# Mutational analysis of a nanobody designed against a *Hypsizygus marmoreus* protein

The target was an amidohydrolase-related domain-containing protein from *Hypsizygus marmoreus*, possibly a single domain of it.

Target sequence: MSVKVCGYLVNEEAVLQHGIQMGLGTDGDMYTRSDTMCDSFIDIMGRAGLLGHARWVGVMVKGELRRCIALGNNDPYDYLPMPSREKIDQLKKVLHIEKEPRWYIYA

Starting nanobody (VHH) sequence: QVQLQESGGGLVQAGGSLRLSCVASGRTSRPNISVWFRQAPGKERKFVAAIGSRATSYAESVKGRFTISRDNAKNTVHLQMNSLKPEDTAVYYCHSFPLGSMASYWGKGTQVTVSS

Predicted starting complex, target first:
């Protein structure tokens, strides 16, 4: 049985560019990019009220690895319940997304 | 495996200060995000503060009073709590997770009690 997560596909470049735009870091070598993306994720989740809940993980989409902001999962050993509608709606505003979150196979 | 151990809790009078520490042991990976939560009796666990590589974020109720910081050489995250109020009374939990996986780690918690 595969672990699935529910969330939004958001690629690494989008997270990096947000962090740069917010003054949280720069593009550079892979360590600098990783630090920038980490701090960018803090900012995005803070604006949505999801700090300490949402994760940013790999998922498989039609055989390809993609990045997903995961809001919930079906893992009985490390369960992540879906957040409130209010927090989902705020994340949609922060990300400029109108669609609902979808389920993906965790990579 | 990663294990987290909180320390620094206790009983303090209103207006006082405490410094919590969360020490990680085992094989850690970077970058990671560390979070403090607290839970008062009969209430849901609530976000207090988070730290990434350098960025921090705080719950509105603790801004200006609490400071989260990180010492990567010691695998330790601190929460400096100043101007404590009775409503800060709770069990404080540290939580840590690496970016890129669903793995996450919780401490067992440390009690903070603020008397009026």
């Amino acid at each position: 049985m595969s672990v699935k997560v529910c969330g939004y596909l958001v690629n690494e470049e989008a997270v990096l560019q947000h962090g740069i735009q917010m003054g949280l870091g720069t593009d550079g070598d892979m360590y600098t990019r990783s630090d920038t993306m980490c701090d960018s994720f803090i900012d995005i989740m803070g604006r949505a009220g999801l700090l300490g809940h949402a994760r940013w993980v790999g998922v498989m989409v039609k055989g390809e690895l993609r990045r997903c902001i995961a809001l919930g999962n079906n893992d009985p050993y490390d369960y992540l319940p879906m957040p409130s509608r209010e927090k989902i709606d705020q994340l949609k505003k922060v990300l400029h997304i109108e669609k609902e979150p979808r389920w993906y196979i965790y990579a | 495996q990663v294990q987290l151990q909180e320390s620094g809790g206790g009983l303090v009078q209103a207006g006082g200060s405490l410094r919590l520490s969360c020490v990680a042991s085992g094989r850690t990976s970077r970058p990671n995000i560390s979070v403090w939560f607290r839970q008062a009796p009969g209430k849901e666990r609530k976000f207090v503060a988070a730290i990434g590589s350098r960025a921090t974020s705080y719950a509105e109720s603790v801004k200006g009073r609490f400071t989260i910081s990180r010492d990567n050489a010691k695998n330790t995250v601190h929460l400096q709590m100043n101007s404590l109020k009775p409503e800060d009374t709770a069990v404080y939990y540290c939580h840590s997770f690496p970016l890129g996986s669903m793995a996450s780690y919780w401490g067992k918690g440390t009690q903070v009690t603020v008397s009026s």

The site on the target comprised a helix bearing Asp35, Cys38, Asp39, Phe41 and Ile42, a loop containing Leu51, and a strand running through Arg55, Trp56 and Val57. Numbering is sequential along each chain and follows no antibody scheme. All structures and binding outcomes were computed, and none was measured. Each variant was built on and compared with the parent, the best design up to that point.

## F97E/M102F

In the binder's CDR3, Phe97 packed against target Arg55, and Met102 lay among target residues including Arg55, Val57 and Tyr106. With F97E/M102F in the sequence, predicted affinity was essentially unchanged. Glu97 hydrogen-bonded to the target's Trp56 backbone, while Phe102 moved to target Gly58 and Leu65–Arg67. The new contacts may simply have offset those lost.

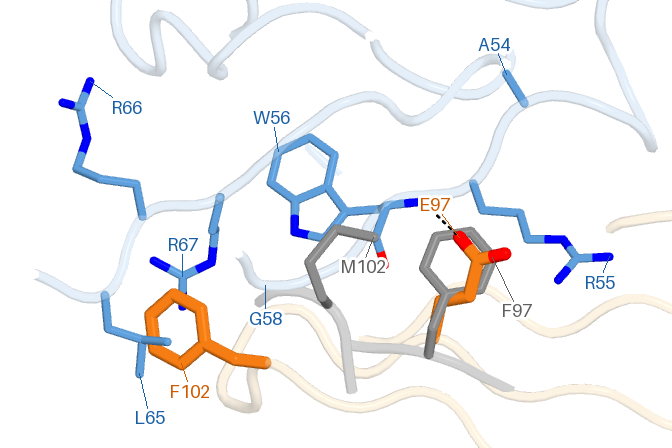
F97E/M102F near target Arg55, Trp56 and Arg67, with the old binder overlaid on the new pose (old side chains gray, new orange, target residues blue). Only one of the repeated predictions is pictured each time, with dashes for its possible hydrogen bonds; the text goes by what most predictions agree on, which may be fewer bonds.

## F97Y/A103H

Binder Phe97 rested on target Arg55, and Ala103 only grazed target Asp78. The variant's predicted affinity rose above the parent's, and it became the new parent. Tyr97 retained Arg55, reached target Phe41 and hydrogen-bonded to the target's Ala54 backbone, whereas His103 still only grazed Asp78. The added hydroxyl plausibly helped, although neither mutation was tested alone.

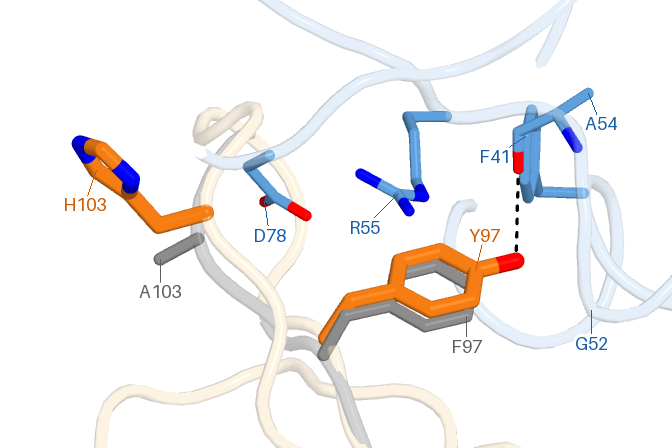
F97Y/A103H with target Phe41, Ala54, Arg55 and Asp78.

## R30F/G52R

Binder Arg30 (CDR1) had no stable contact, and Gly52 (CDR2) lightly touched target Cys38, Asp39 and Ile42. Predicted affinity decreased sharply, and no reliable binding pose emerged. An arginine may not fit where the glycine approached the helix, but R30F could also have contributed.

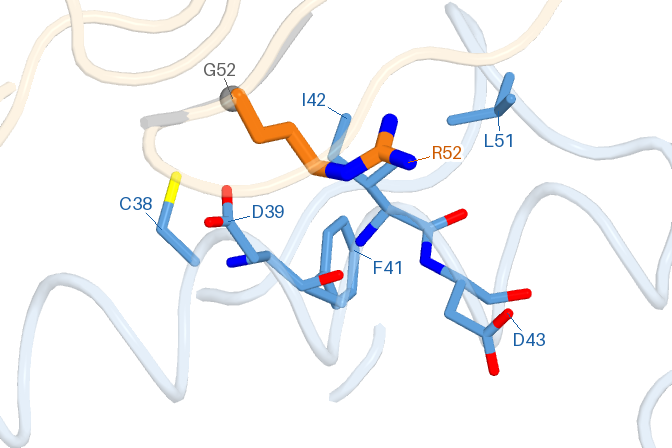
G52R overlaid on the parent's pose, near target Cys38, Asp39 and Ile42.

## I33V

Ile33 in the binder's CDR1 packed against target Phe41 and Ile42. I33V was predicted to make the binder neither tighter nor looser. The shorter valine kept only Ile42, suggesting that this position's contact with Phe41 was dispensable.

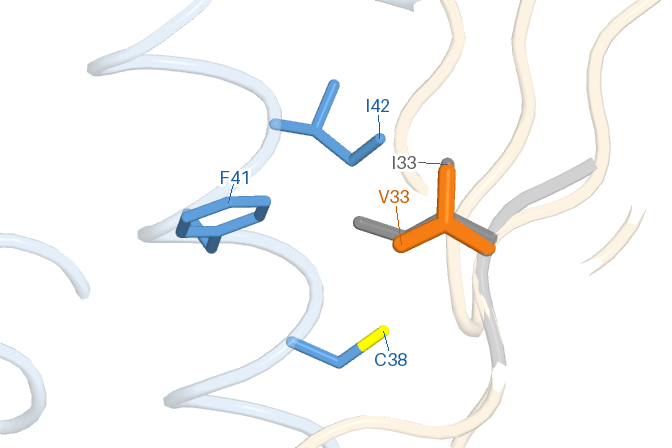
I33V with target Cys38, Phe41 and Ile42.

## I51Y/S53M

In the binder's CDR2, Ile51 brushed target Ile42, and Ser53 hydrogen-bonded to target Asp35 and, through its backbone, Asp39. The variant was expected to bind about as well as the parent. Tyr51 remained peripheral. Met53 kept the backbone bond and packed on target Asp35 and Cys38, perhaps compensating for the lost hydroxyl.

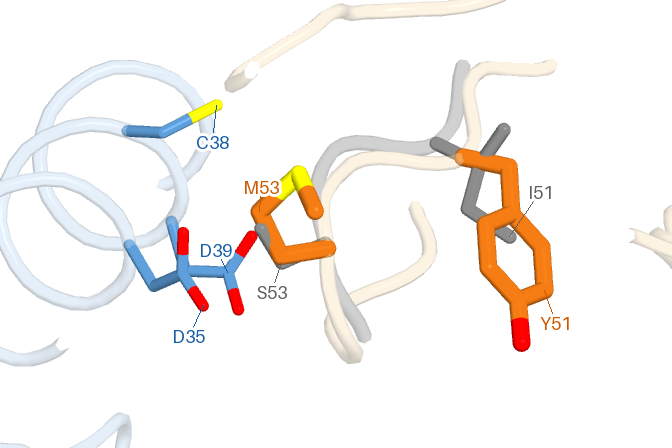
I51Y/S53M with target Asp35, Cys38 and Asp39.

## P31N

Binder Pro31 (CDR1) packed against target Ser34 and Cys38. P31N gave a much tighter predicted binder and was carried forward. Asn31 preserved that packing and hydrogen-bonded to target Ser34 and Asp35. Binder Arg30 now engaged target Tyr31, and His103 bonded to target Asp78, although Ser53 lost its bond to Asp35. Unlike proline, asparagine can donate hydrogen bonds, which probably suited this polar end of the helix.

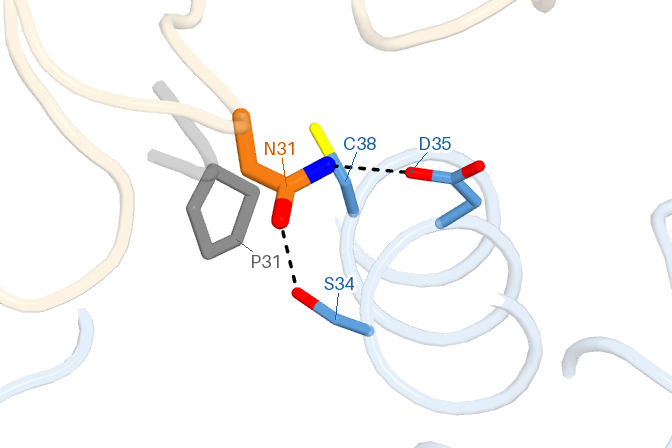
P31N with target Ser34, Asp35 and Cys38.

## Y97K/S104E

In this parent, binder Tyr97 packed on target Arg55, and Ser104 hydrogen-bonded to it. Once Y97K/S104E was introduced, predicted affinity was far lower. Lys97 scarcely reached the target, Glu104 packed on Arg55 without a salt bridge, and binder Asn31 lost its hydrogen bonds. Lysine may have been repelled by Arg55, though the two effects could not be separated.

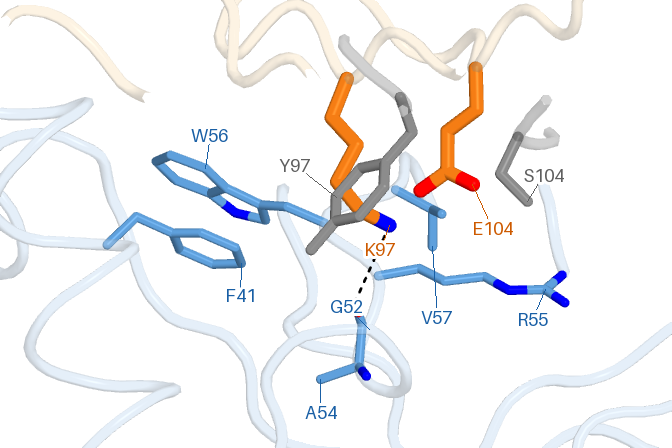
Y97K/S104E with target Ala54, Arg55 and Trp56.

## I33F/G100S

Binder Ile33 contacted target Phe41 and Ile42, while Gly100 (CDR3) formed a backbone-to-backbone hydrogen bond with target Trp56. Modelled affinity sank far below the parent's. Phe33 added target Leu51, but Ser100 lost the Trp56 bond and only skimmed target Arg67. The broken backbone pairing may have outweighed any extra packing.

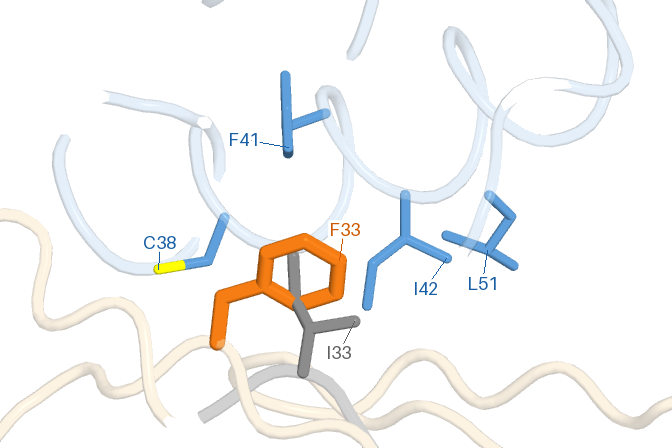
I33F with target Cys38, Phe41, Ile42 and Leu51.

## L99M

Binder Leu99 (CDR3) sat against target Met37, Cys38, Phe41 and Trp56. Predicted affinity was maintained after L99M. Methionine kept all of these except Met37, so a flexible hydrophobic side chain of similar size apparently filled the patch adequately.

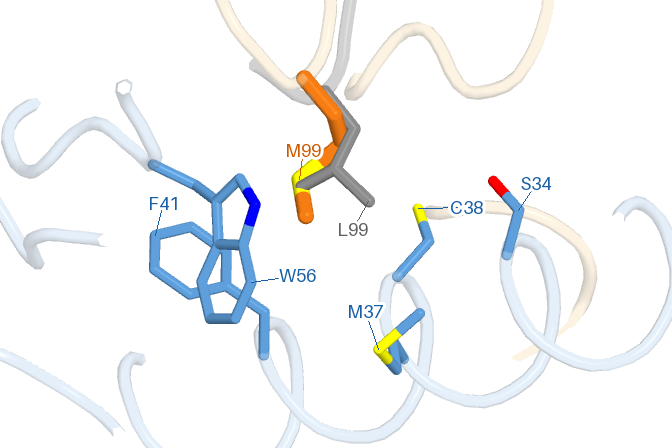
L99M with target Met37, Cys38, Phe41 and Trp56.

## I33W/S104W

Binder Ile33 lay on target Phe41 and Ile42, and Ser104 bonded to target Arg55. Together the mutations were predicted to loosen binding greatly. Trp33 kept the same partners, and Trp104 packed along target Arg55–Val57 without the hydrogen bond. The pose shifted, bringing binder Arg45 near the like-charged Arg55. One or both indoles were probably too bulky.

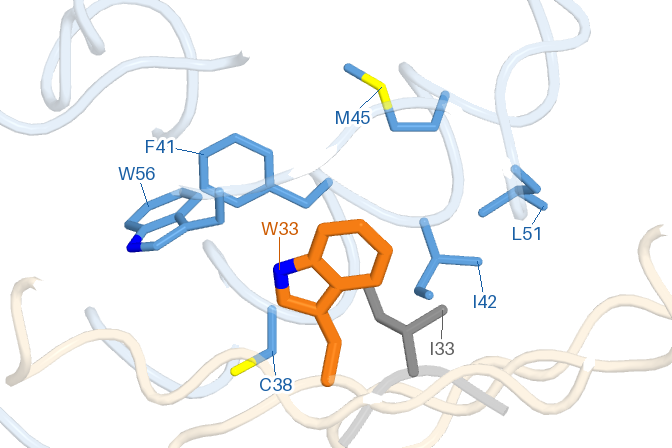
I33W with target Phe41, Ile42, Leu51 and Trp56.

## S57D

Binder Ser57 lay at the fringe of target Ile42, Gly46 and Leu51. The variant was expected to bind far less avidly than the parent. Asp57 packed against Leu51, where a carboxylate would likely shed water without gaining a polar partner.

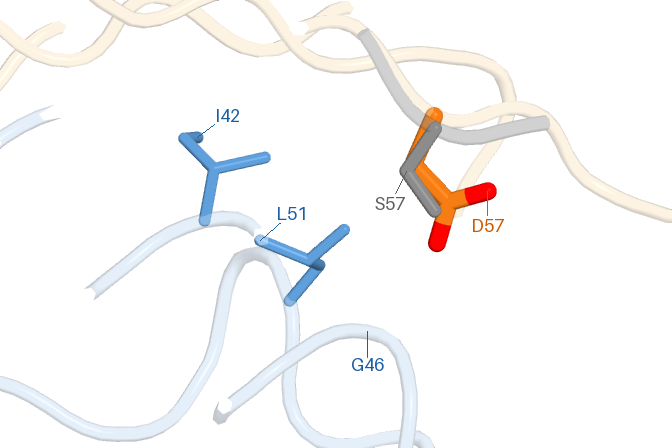
S57D with target Ile42, Gly46 and Leu51.

## R30M/G52S

Binder Arg30 now packed on target Tyr31, bonded to its backbone and formed a salt bridge with target Asp35. Binder Gly52 still skirted the helix. The resulting design was a much looser predicted binder, with no dependable pose. Methionine cannot form the salt bridge, and even serine may crowd the helix, so either mutation could have been responsible.

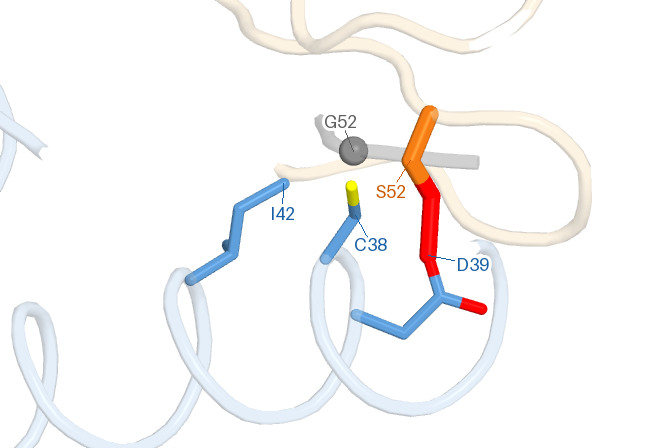
G52S with target Cys38, Asp39 and Ile42.

## N31R

Binder Asn31 hydrogen-bonded to target Ser34 and Asp35 and packed on Cys38. With N31R, computed affinity was much lower. Arg31 merely packed on Ser34, and binder Arg30 lost both target Tyr31 and its salt bridge. Despite the nearby acid, arginine seemed too long to reproduce the amide's close-range bonds.

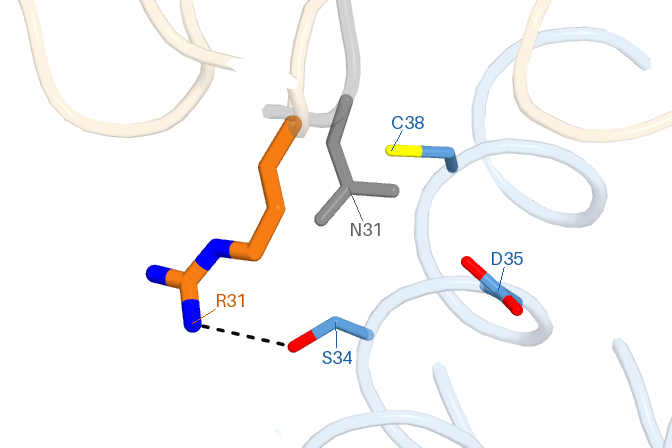
N31R with target Ser34, Asp35 and Cys38.

## R54E

Binder Arg54 (CDR2) bonded to target Asp39 through its backbone. The variant's predicted affinity fell well below the parent's. Glu54 retained that bond, but binder Arg30 lost its hydrogen bond to target Tyr31, and His103 left target Asp78. Charge reversal beside an acidic helix probably introduced repulsion.

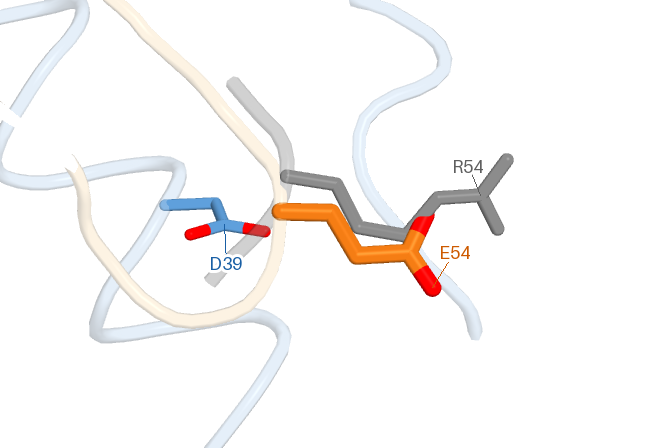
R54E with target Asp39.

## I51Y

Binder Ile51 made only glancing contact with target Ile42. Following I51Y, this time alone, predicted affinity decreased. Tyr51 was equally peripheral, while binder Ala55 lost target Ile42 and Met102 lost its backbone bond to target Arg55. The effect was probably indirect. The earlier neutral result had involved both S53M and a different parent.

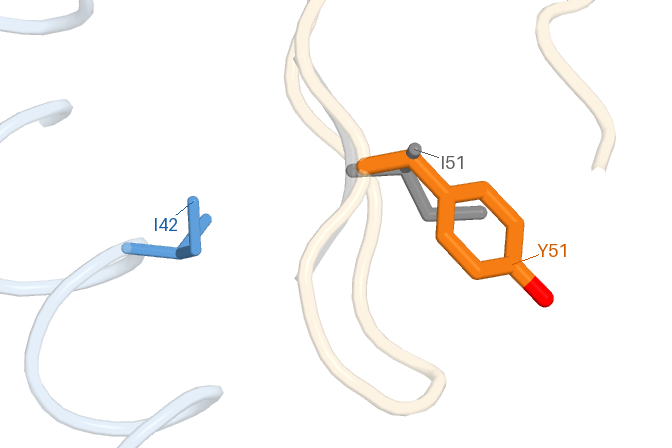
I51Y with target Ile42.

## I51W

Binder Ile51, at the edge of target Ile42, was next replaced with tryptophan. I51W was predicted to make the binder looser than the parent. The ring gained no packing on the target, and the same Ala55 and Met102 contacts disappeared, suggesting that large aromatics here can disturb the seating of CDR2.

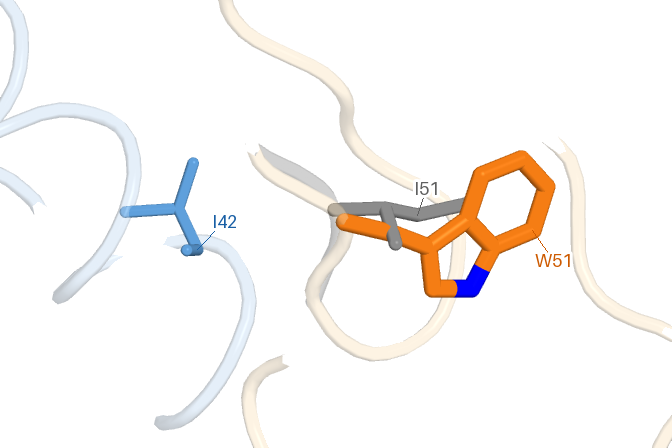
I51W with target Ile42.

## Y97Q/M102Y

Binder Tyr97 packed on target Arg55. Met102 bonded to Arg55 through its backbone and packed on it, Val57 and Tyr106. The variant was predicted to bind less avidly than the parent. Gln97 bonded to the target's Trp56 backbone, and Tyr102 moved to target Gly58, Leu65 and Arg67, much as Phe102 had. Binder Ser104 also lost its bond to Arg55, and the rearrangement apparently did not repay these losses.

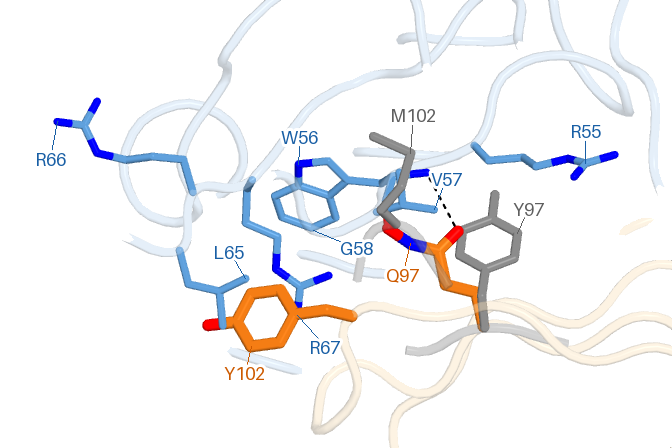
Y97Q/M102Y near target Arg55, Trp56, Gly58 and Arg67, with the old binder overlaid on the new pose.

## G100A

Binder Gly100 paired with the backbone of target Trp56. G100A yielded a far weaker predicted binder. Like Ser100, Ala100 lost this bond and only brushed target Arg67. Even a methyl group seemed incompatible with the close approach or backbone conformation required, which could also explain the I33F/G100S result.

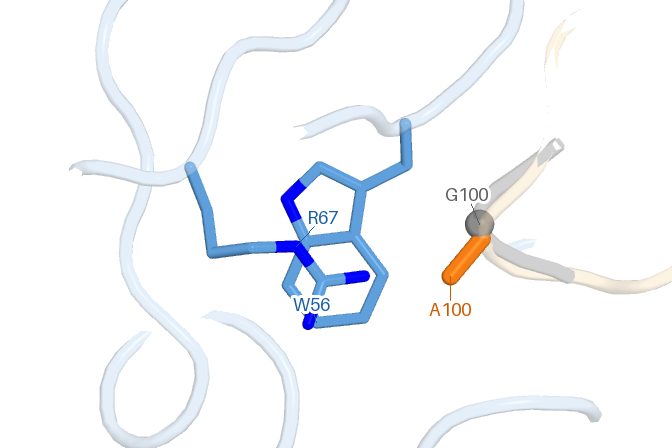
G100A with target Trp56 and Arg67.

## L99V

Binder Leu99 occupied the patch formed by target Met37, Cys38, Phe41 and Trp56. With L99V in place, predicted affinity was far lower. Val99 reached only Cys38, the pose shifted, and binder Met102 left target Arg55. Unlike methionine, the short, β-branched valine probably could not span the patch.

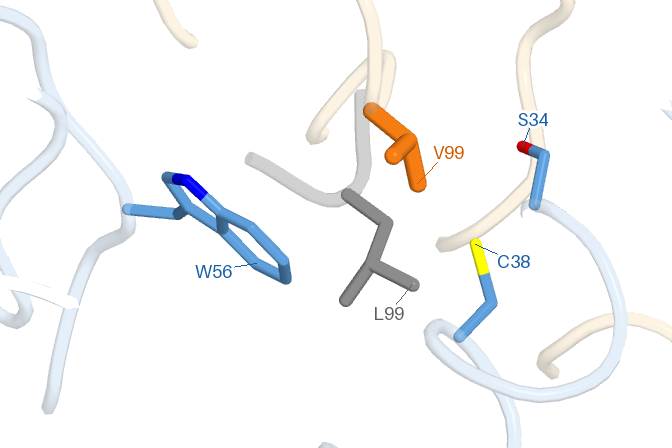
L99V near target Ser34, Cys38 and Trp56, with the old binder overlaid on the new pose.

## Final design

The best design carried P31N/F97Y/A103H. It had a confidently modelled interface and was predicted to bind far better than the starting nanobody.

Final sequence: QVQLQESGGGLVQAGGSLRLSCVASGRTSRNNISVWFRQAPGKERKFVAAIGSRATSYAESVKGRFTISRDNAKNTVHLQMNSLKPEDTAVYYCHSYPLGSMHSYWGKGTQVTVSS

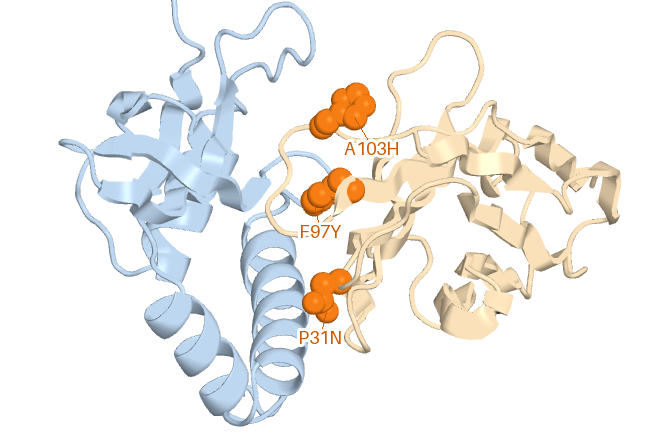
The final complex, with the target pale blue, the binder pale orange and side chains differing from the start as orange spheres.

## What the predictions favored

At the polar end of the target helix, the predictions favored a compact hydrogen-bonding residue, Asn31, with Arg30 reaching target Tyr31 and Asp35. The backbone of binder residues 53–55 held target Asp39. The hydrophobic surface around target Phe41 suited leucine or methionine at binder position 99 and isoleucine or valine at 33, while binder Phe47 and Ala50 covered target Leu51.

Along the target strand, the models favored glycine at binder position 100 for pairing with Trp56. Binder Tyr97, Met102 and Ser104 surrounded target Arg55, and His103 bonded to target Asp78, although their individual contributions were not isolated.

The predictions argued against acids at binder positions 54 and 57, arginine at 31, valine at 99, large aromatics at 51 and even small side chains at 100. Replacing binder Arg30 and Gly52, or placing tryptophan at 33 and 104, was also disfavored, but only as paired mutations.